A minibinder for a PTS EIIA type-2 domain

The starting design is a 91-residue minibinder that lays two helices and their connecting loop against a PTS EIIA type-2 domain-containing protein from Alkalispirochaeta. All structures and binding effects described here are computed predictions rather than measurements.

Target sequence: MMISSFLEVQAIELDFGKRRRQQIVERLVELAAGVDPLENQASLVREILQRDSEVSTAIGDGVAIPHKLTPLVSRPQAAFLQTRKGGHFSSPDGIPVRLFFLLLAPEGAVNEHLRTLSKLARILHDARFREALLDAEEPQEVLEMIRSREG

Starting design: MSRRRRRRRRRRRRRRRRELAEELIDKLSEFLKRGKSIEDDVLDEMLEEIVDSSDDDDEEEIVELIRRMLPENRRFARRLVRRFRRIFRRR

The predicted pose of the binder on its target:
């Protein structure tokens, strides 16, 4: 499944001004809920924060992919958030995390979730792609860049 | 390109490829710990991403990484190594 098939412009926020890990996760969940309403957003935020505290979802080079299989969603959901100042996430290389992709999937959708995670991680390991995301000025640009890389 | 520049570029590429392989294998480990069944075509797609980002010299390093990161799933790790080698060597 292509990331661009369930990431929508209204779930994309650029130049987010808050830096605390909880604030970033709260905003990511809020963005996803704006596309497909979610009950118990606070519970989902806690689940994601707990998942991240077990094994950091930061993958280095300023990127984190907070992700969770959860019964709280009925279909795959995504959100993207960029912060130029860097969020307070623990990262394996000490580089401030500035690019955040939330990926959520229903509990039983493990194979498709893993397929999406692996493709996203691959495209985000490209430095030129990360730099383009940091420089994006409009949410639609983000979707177009992702579409071009999924090809 | 000077030898020094080539060494720096090669070292950066190896670090990047190792980080991707580590990230993908860690996600496999996460789902295996939860008792999830992972389909062969998904494994192959993940392994192709790792191979596409790797040098010809990286085969044994990635095999060792798979074995190290999946110590509680040795039968699965052997299966994953076998599939990785097949995909790696086709390129």
């Amino acid at each position: 499944m292509m990331i661009s098939s369930f990431l929508e412009v209204q779930a994309i926020e650029l130049d987010f001004g808050k830096r605390r890990r909880q604030q970033i996760v709260e905003r990511l969940v809020e963005l996803a809920a704006g596309v497909d309403p979610l009950e118990n957003q606070a519970s989902l935020v806690r689940e994601i924060l707990q998942r991240d505290s077990e094994v950091s979802t930061a993958i280095g080079d300023g990127v984190a992919i907070p992700h969770k299989l959860t019964p709280l969603v009925s279909r795959p959901q995504a959100a993207f958030l960029q912060t130029r100042k860097g969020g307070h996430f623990s990262s394996p290389d000490g580089i401030p995390v500035r690019l955040f992709f939330l990926l959520l999937a229903p509990e039983g959708a493990v194979n498709e979730h893993l397929r999406t995670l692996s493709k996203l991680a691959r495209i985000l390991h490209d430095a030129r792609f990360r730099e383009a995301l940091l420089d994006a000025e409009e949410p639609q640009e983000v979707l177009e860049m992702i579409r071009s890389r999924e090809g | 390109m000077s030898r020094r520049r080539r060494r720096r570029r090669r070292r950066r590429r190896r670090r990047r490829r190792r980080e991707l392989a580590e990230e993908l294998i860690d996600k496999l480990s996460e789902f295996l710990k939860r008792g999830k069944s992972i389909e062969d075509d998904v494994l192959d797609e993940m392994l192709e991403e790792i191979v596409d980002s790797s040098d010809d010299d990286d085969e044994e390093e990635i095999v060792e990484l798979i074995r190290r990161m999946l110590p509680e799933n040795r039968r699965f790790a052997r299966r994953l190594v076998r599939r990785f080698r097949r995909i790696f060597r086709r390129r």

The site centres on a helical stretch of the target from V110 to H125, flanked by the strand residues H67 and L69 and by loops carrying I59, D61, D93 and E107. The binder's first helix presents L20, E23, L24, K27 and F31 to this surface. Its loop meets target N111 through backbone hydrogen bonds, and its second helix turns D41, E45 and E49 toward target R115 and R122. Each trial is compared with the reference, the best design so far, which at first is the starting design. Substitutions always refer to the binder.

The first trial, D41Y, gives a predicted loss of binding. D41, early in the second helix, forms a salt bridge with target R115. Tyrosine removes the negative charge and adds a bulky ring, either of which could be responsible. The variant has no reliably modelled position on the target, so its new contacts are unknown.

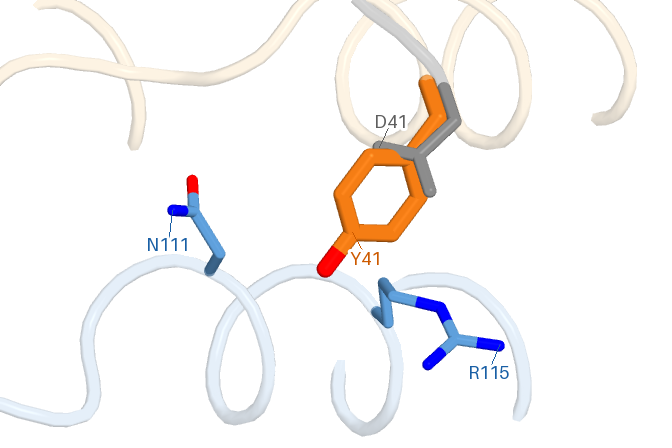
D41Y is shown near target N111 and R115, with the old side chain in gray, the new one in orange and target residues in blue. Only one of the repeated predictions is pictured each time, with dashes for its possible hydrogen bonds; the description keeps to bonds found in a majority of the models.

K36Q leaves predicted binding essentially unchanged. In the binder's loop, K36 pairs with target E107 and rests against V110. Glutamine gives up the salt bridge but keeps the V110 contact, which suggests that the charge is dispensable here, perhaps because binder R34 also pairs with E107. The reference keeps its lysine.

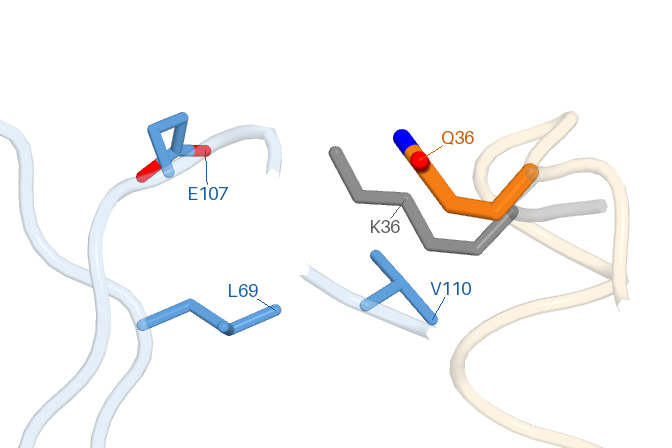
K36Q is shown with target L69, E107 and V110.

L20Y is predicted to diminish binding. From the first helix, L20 lies against target A121, R122 and H125. No dependable binding arrangement emerges with tyrosine. One plausible reading is that a rigid ring with a polar tip fits this spot less well than a compact aliphatic side chain.

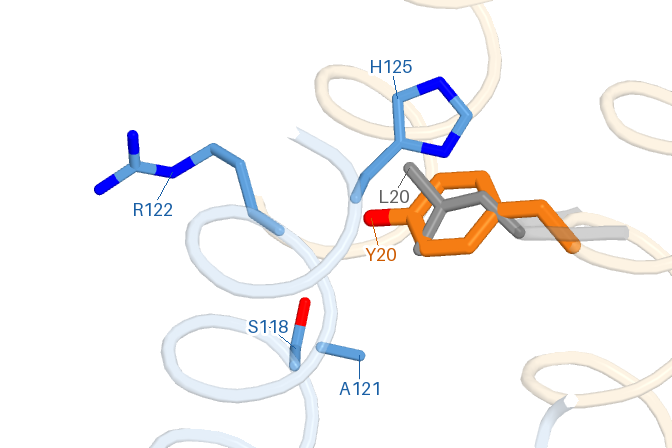
L20Y is shown with target S118, A121, R122 and H125.

The next trial combines E39N and V42H, and the result is a predicted loss. E39, in the loop, touches target N111 and hydrogen bonds to it through the backbone, while V42 in the second helix sits against target N111, L114 and R115. Asparagine retains the backbone groups needed for such a bond, whereas histidine puts a larger, polar ring in a close-packed spot. Crowding is therefore possible, but the variant's placement is uncertain and the two effects cannot be separated.

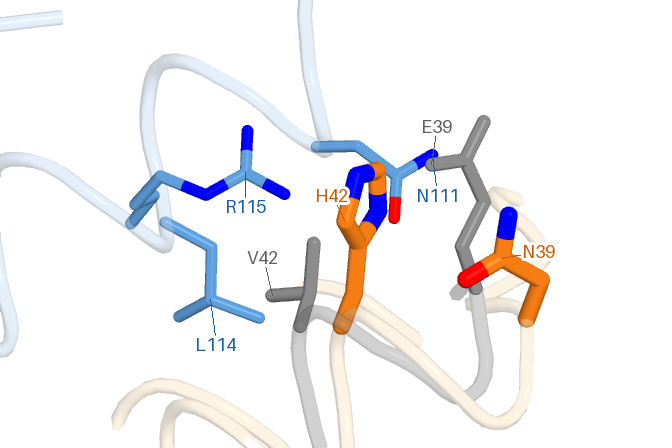
V42H and E39N are laid onto the earlier design's pose, with target N111, L114 and R115.

A predicted loss follows from E45R. In the second helix, E45 lies along target R115 and forms a salt bridge with it. Arginine reverses the charge, facing a surface that also carries target K119. Repulsion is the likely explanation, although the variant cannot be placed well enough to show it.

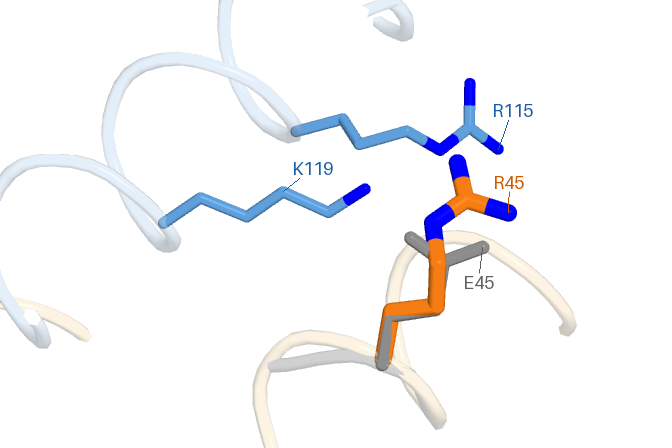
E45R is laid onto the earlier design's pose, with target R115 and K119.

L24Y is predicted to diminish binding. L24, in the first helix, rests on target S118. A small residue such as serine lets a partner helix approach closely, and tyrosine may need more room than that approach leaves. This remains an inference, since the variant finds no convincing position on the target.

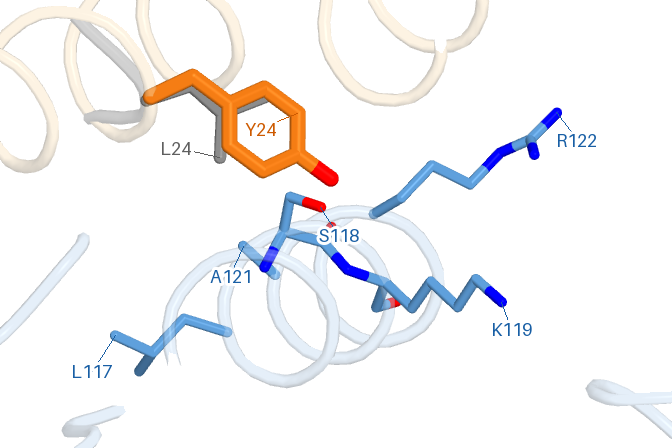
L24Y is laid onto the earlier design's pose, with target L117, S118, K119, A121 and R122.

D52G brings a predicted gain. Neither the aspartate nor the glycine at this position in the second helix makes a persistent contact with the target, and elsewhere binder V42 loses touch with target L114. The contacts do not explain the result. Removing a charge from an acidic stretch of the binder, or freeing its backbone, might contribute. The variant becomes the reference.

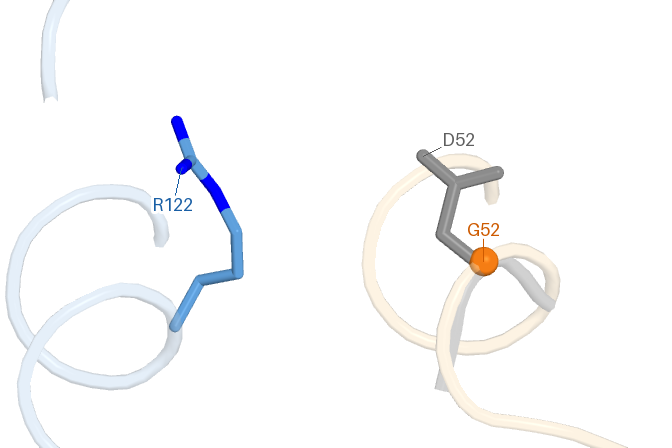
D52G is shown with target R122.

Together, E30H and F31M produce a large predicted loss. Both lie in the first helix, where E30 forms a salt bridge with target R51 and a hydrogen bond with H67, and F31 covers target L69, V110, H113 and L114. Histidine cannot supply the negative charge, and methionine trades a broad, rigid ring for a flexible chain. With no trustworthy model of the bound variant, the loss could come from either substitution or both.

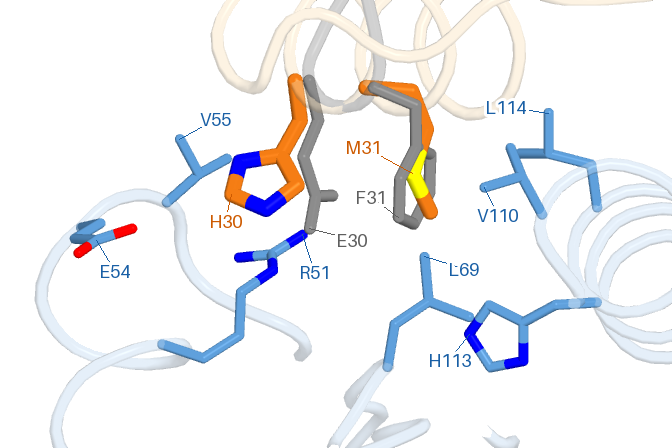
F31M and E30H are shown with target R51, E54, V55, L69, V110, H113 and L114.

E23F is predicted to boost binding. The glutamate, in the first helix, touches only target I59, a hydrophobic partner that offers nothing to its charge. Phenylalanine keeps that contact and extends to target H67 and A121, apparently covering a largely nonpolar patch that suits an aromatic ring. Elsewhere, binder K27 gains a hydrogen bond to target H67, binder V42 returns to target L114, and binder E49 meets target S118. F23 joins G52 in the reference.

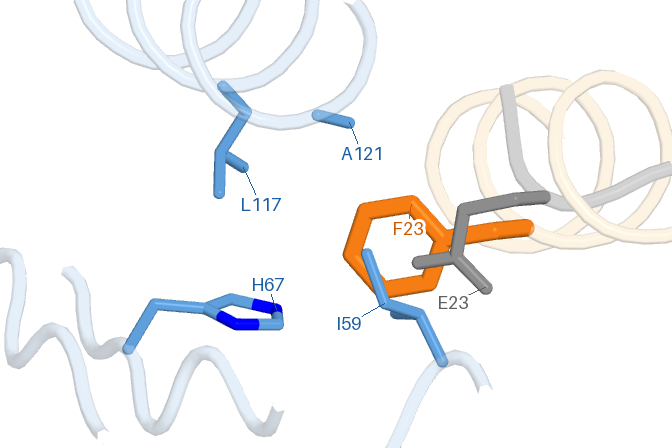
E23F is shown with target I59, H67, L117 and A121.

Pairing F23L with F31H leads to a large predicted loss. Leucine at position 23 retains target I59 but no longer reaches H67 or A121. Histidine at position 31 still contacts target L69 and V110 and also touches L114, while binder L24 and K27 add contacts of their own. Contact alone is evidently not enough: the likely costs are reduced coverage at position 23 and a polar ring among hydrophobic partners at position 31. Their separate shares are unknown.

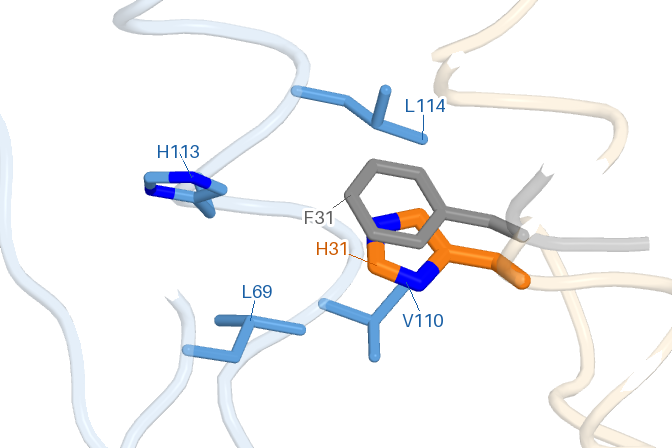
F31H is shown with target L69, V110, H113 and L114.

I38N is predicted to diminish binding sharply. I38 projects from the loop onto target V110 and L114, whereas asparagine leaves both and only grazes target N111. Binder E39 also loses its backbone hydrogen bond to N111, and binder F23 loses contact with target H67. The isoleucine thus seems both to cover hydrophobic surface and to hold the loop where its backbone can engage the target.

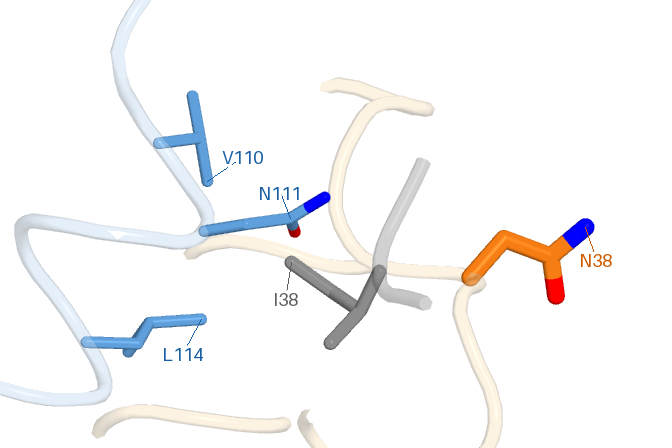
I38N is shown with target V110, N111 and L114.

With E19R, the outcome is a predicted gain. The glutamate in the first helix sits near target D93, an unfavorable meeting of negative charges. Arginine forms salt bridges with target D61 and D93, donates a hydrogen bond to the backbone of I59, and lies against P92 and D93. Its long side chain and guanidinium group appear well matched to these acidic loops, replacing repulsion with attraction. R19 is carried forward.

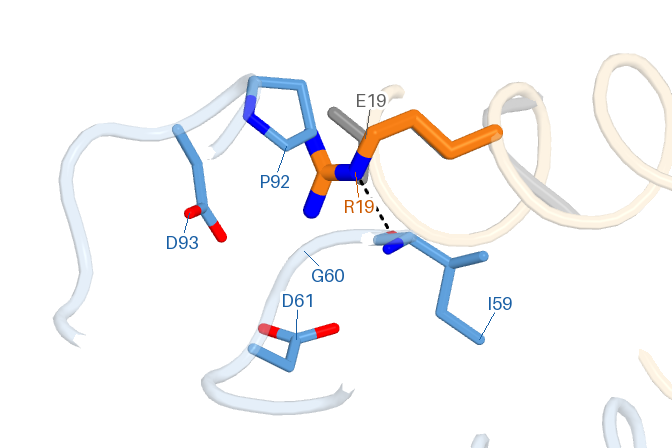
E19R is shown with target I59, G60, D61, P92 and D93.

E45V and S53V, both in the second helix, are together predicted to boost binding. Valine at position 45 gives up the salt bridge to target R115 but stays against that residue and also reaches K119, presumably using the nonpolar stems of these long side chains. Valine at position 53 touches target H125, as serine did, with a more hydrophobic surface. The gain comes even though binder L20 loses contact with target R122 and H125, and neither valine can be credited alone. Position 45 can evidently do without a negative charge, so the earlier result with arginine more likely reflects its positive charge or size. Both valines enter the reference.

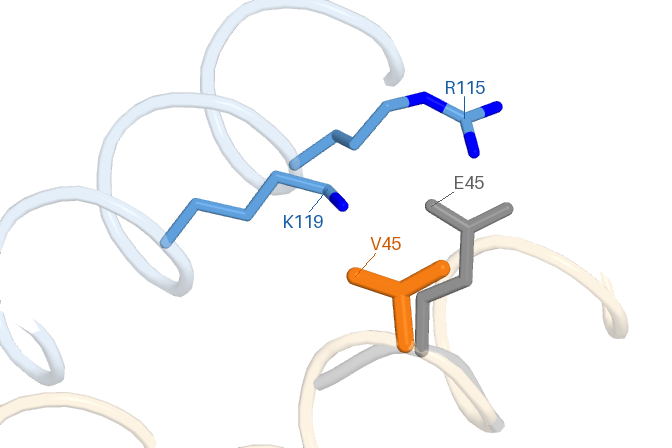
E45V is shown with target R115 and K119.

R17N makes no appreciable difference to predicted binding. The arginine, in the first helix, only brushes target H125, and asparagine forms a hydrogen bond with it. Meanwhile binder F31 loses target L114, and binder R34 and K36 lose polar links to target E107. These changes may cancel, or an exposed hydrogen bond may be worth little in competition with water. The reference retains R17.

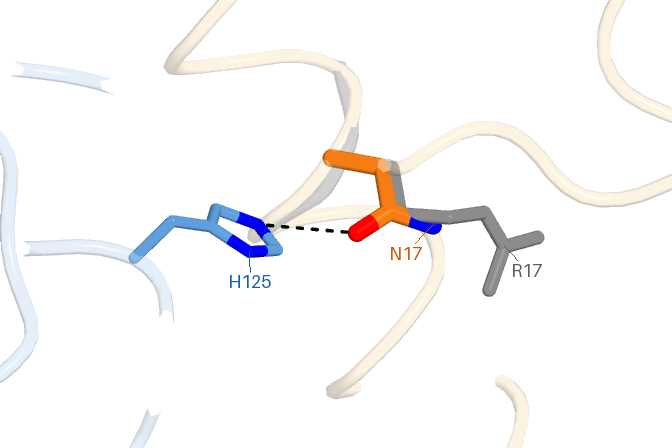
R17N is shown with target H125.

A large predicted loss accompanies R16H with E49Y. In the first helix, R16 forms a salt bridge with target D61, which histidine replaces with hydrogen bonds to D61 and H125. In the second, E49 lies across target S118, K119 and R122 and pairs with the R122 charge, whereas tyrosine merely touches R122. Binder R19 also loses its links to target D61 and the I59 backbone. Weaker charge pairing on both helices is a reasonable explanation, though neither substitution is tested alone.

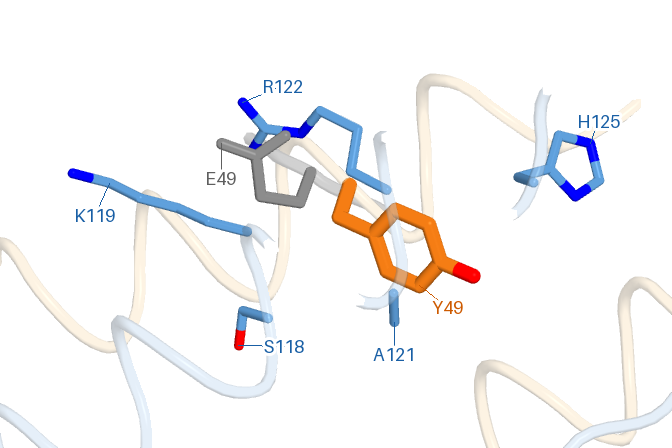
E49Y is shown with target S118, K119, A121, R122 and H125.

L20Y, now made in the current reference, again gives a predicted loss. Here leucine touches only target A121, while tyrosine contacts I59, A121, L124 and H125 and hydrogen bonds to the L124 backbone. These local additions do not account for the outcome. Farther away, however, binder I38 loses target L114 and binder K36 loses its hydrogen bond to the target E107 backbone, so accommodating the ring may shift the binder at the loop's expense.

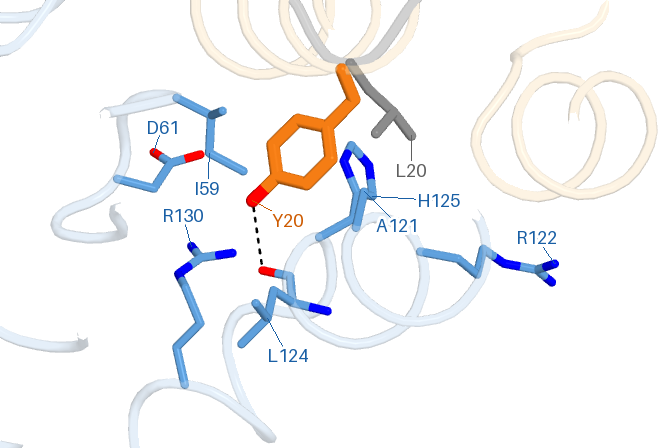
L20Y is shown with target I59, D61, A121, R122, L124, H125 and R130.

For V42A with M46L, predicted binding stays about level. In the second helix, alanine keeps valine's contacts with target N111 and R115 but falls short of L114, which position 46 touches as either methionine or leucine. Binder E39 gains a salt bridge with target R115, while binder I38 loses target V110. This region seems to tolerate modest changes among nonpolar side chains, and the reference is unchanged.

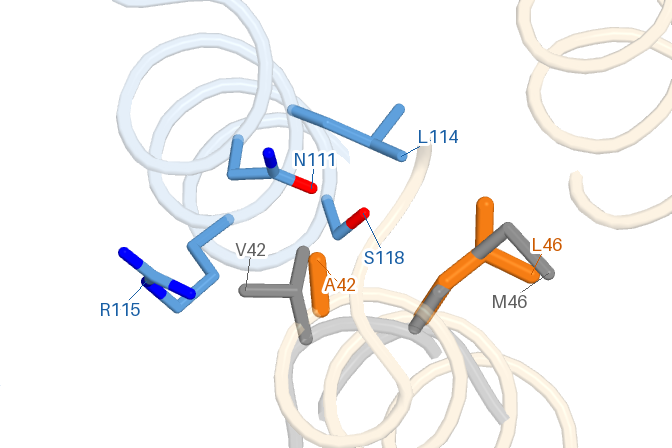
V42A and M46L are shown with target N111, L114, R115 and S118.

L20D combined with E48D is predicted to diminish binding. Aspartate at position 20 exchanges the contact with target A121 for a hydrogen bond to H125. Position 48, in the second helix, only skims target R122 with either side chain. Binder F23 loses target A121, binder F31 loses target L114, and binder G52 loses a backbone hydrogen bond to target R122. The loss of nonpolar packing at position 20 is the likelier cause, though E48D cannot be excluded.

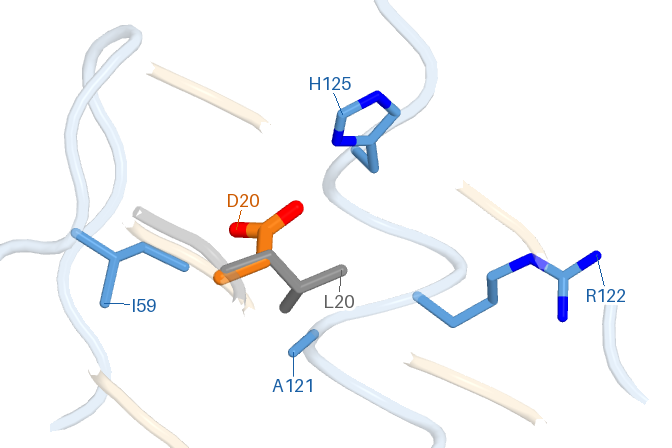
L20D is shown with target I59, A121, R122 and H125.

The best design overall carries E19R, E23F, E45V, D52G and S53V. It shows a large predicted gain over the starting design, and its interface is modelled with confidence.

Final design: MSRRRRRRRRRRRRRRRRRLAEFLIDKLSEFLKRGKSIEDDVLDVMLEEIVGVSDDDDEEEIVELIRRMLPENRRFARRLVRRFRRIFRRR

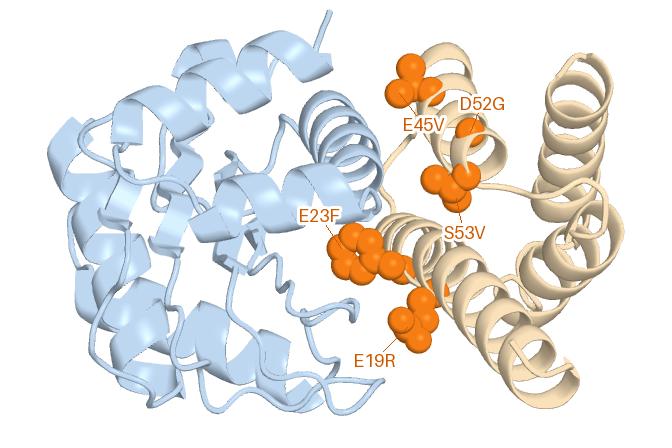
The whole final complex is shown with the target in pale blue, the binder in pale orange and the side chains that differ from the start as orange spheres.

For this target, the predictions favor a hydrophobic centre bordered by matched charges. In the centre, binder F23 spans target I59, H67, L117 and A121, and binder I38 covers target V110 and L114 while the loop backbone bonds to N111. Binder F31 lies on target L69, V110 and L114 and appears worth keeping, although it is only ever changed alongside another residue. Leucine is preferred to tyrosine at binder positions 20 and 24, and modest nonpolar side chains suit positions 42 and 46. Valines at 45 and 53 are favored as a pair, and glycine at 52 for reasons that remain unclear.

Around the border, the predictions favor arginine at binder position 19, facing target D61 and D93, and aspartate at 41, facing target R115. Binder R16, E30 and E49 pair with target D61, R51 and R122 respectively, with support that comes only from combined substitutions. Binder positions 17 and 36 accept neutral amides. The changes to avoid, by these predictions, are polar residues on the hydrophobic centre, tyrosine at positions 20, 24 or 41, and like charges set against the target's acidic loops or basic helix.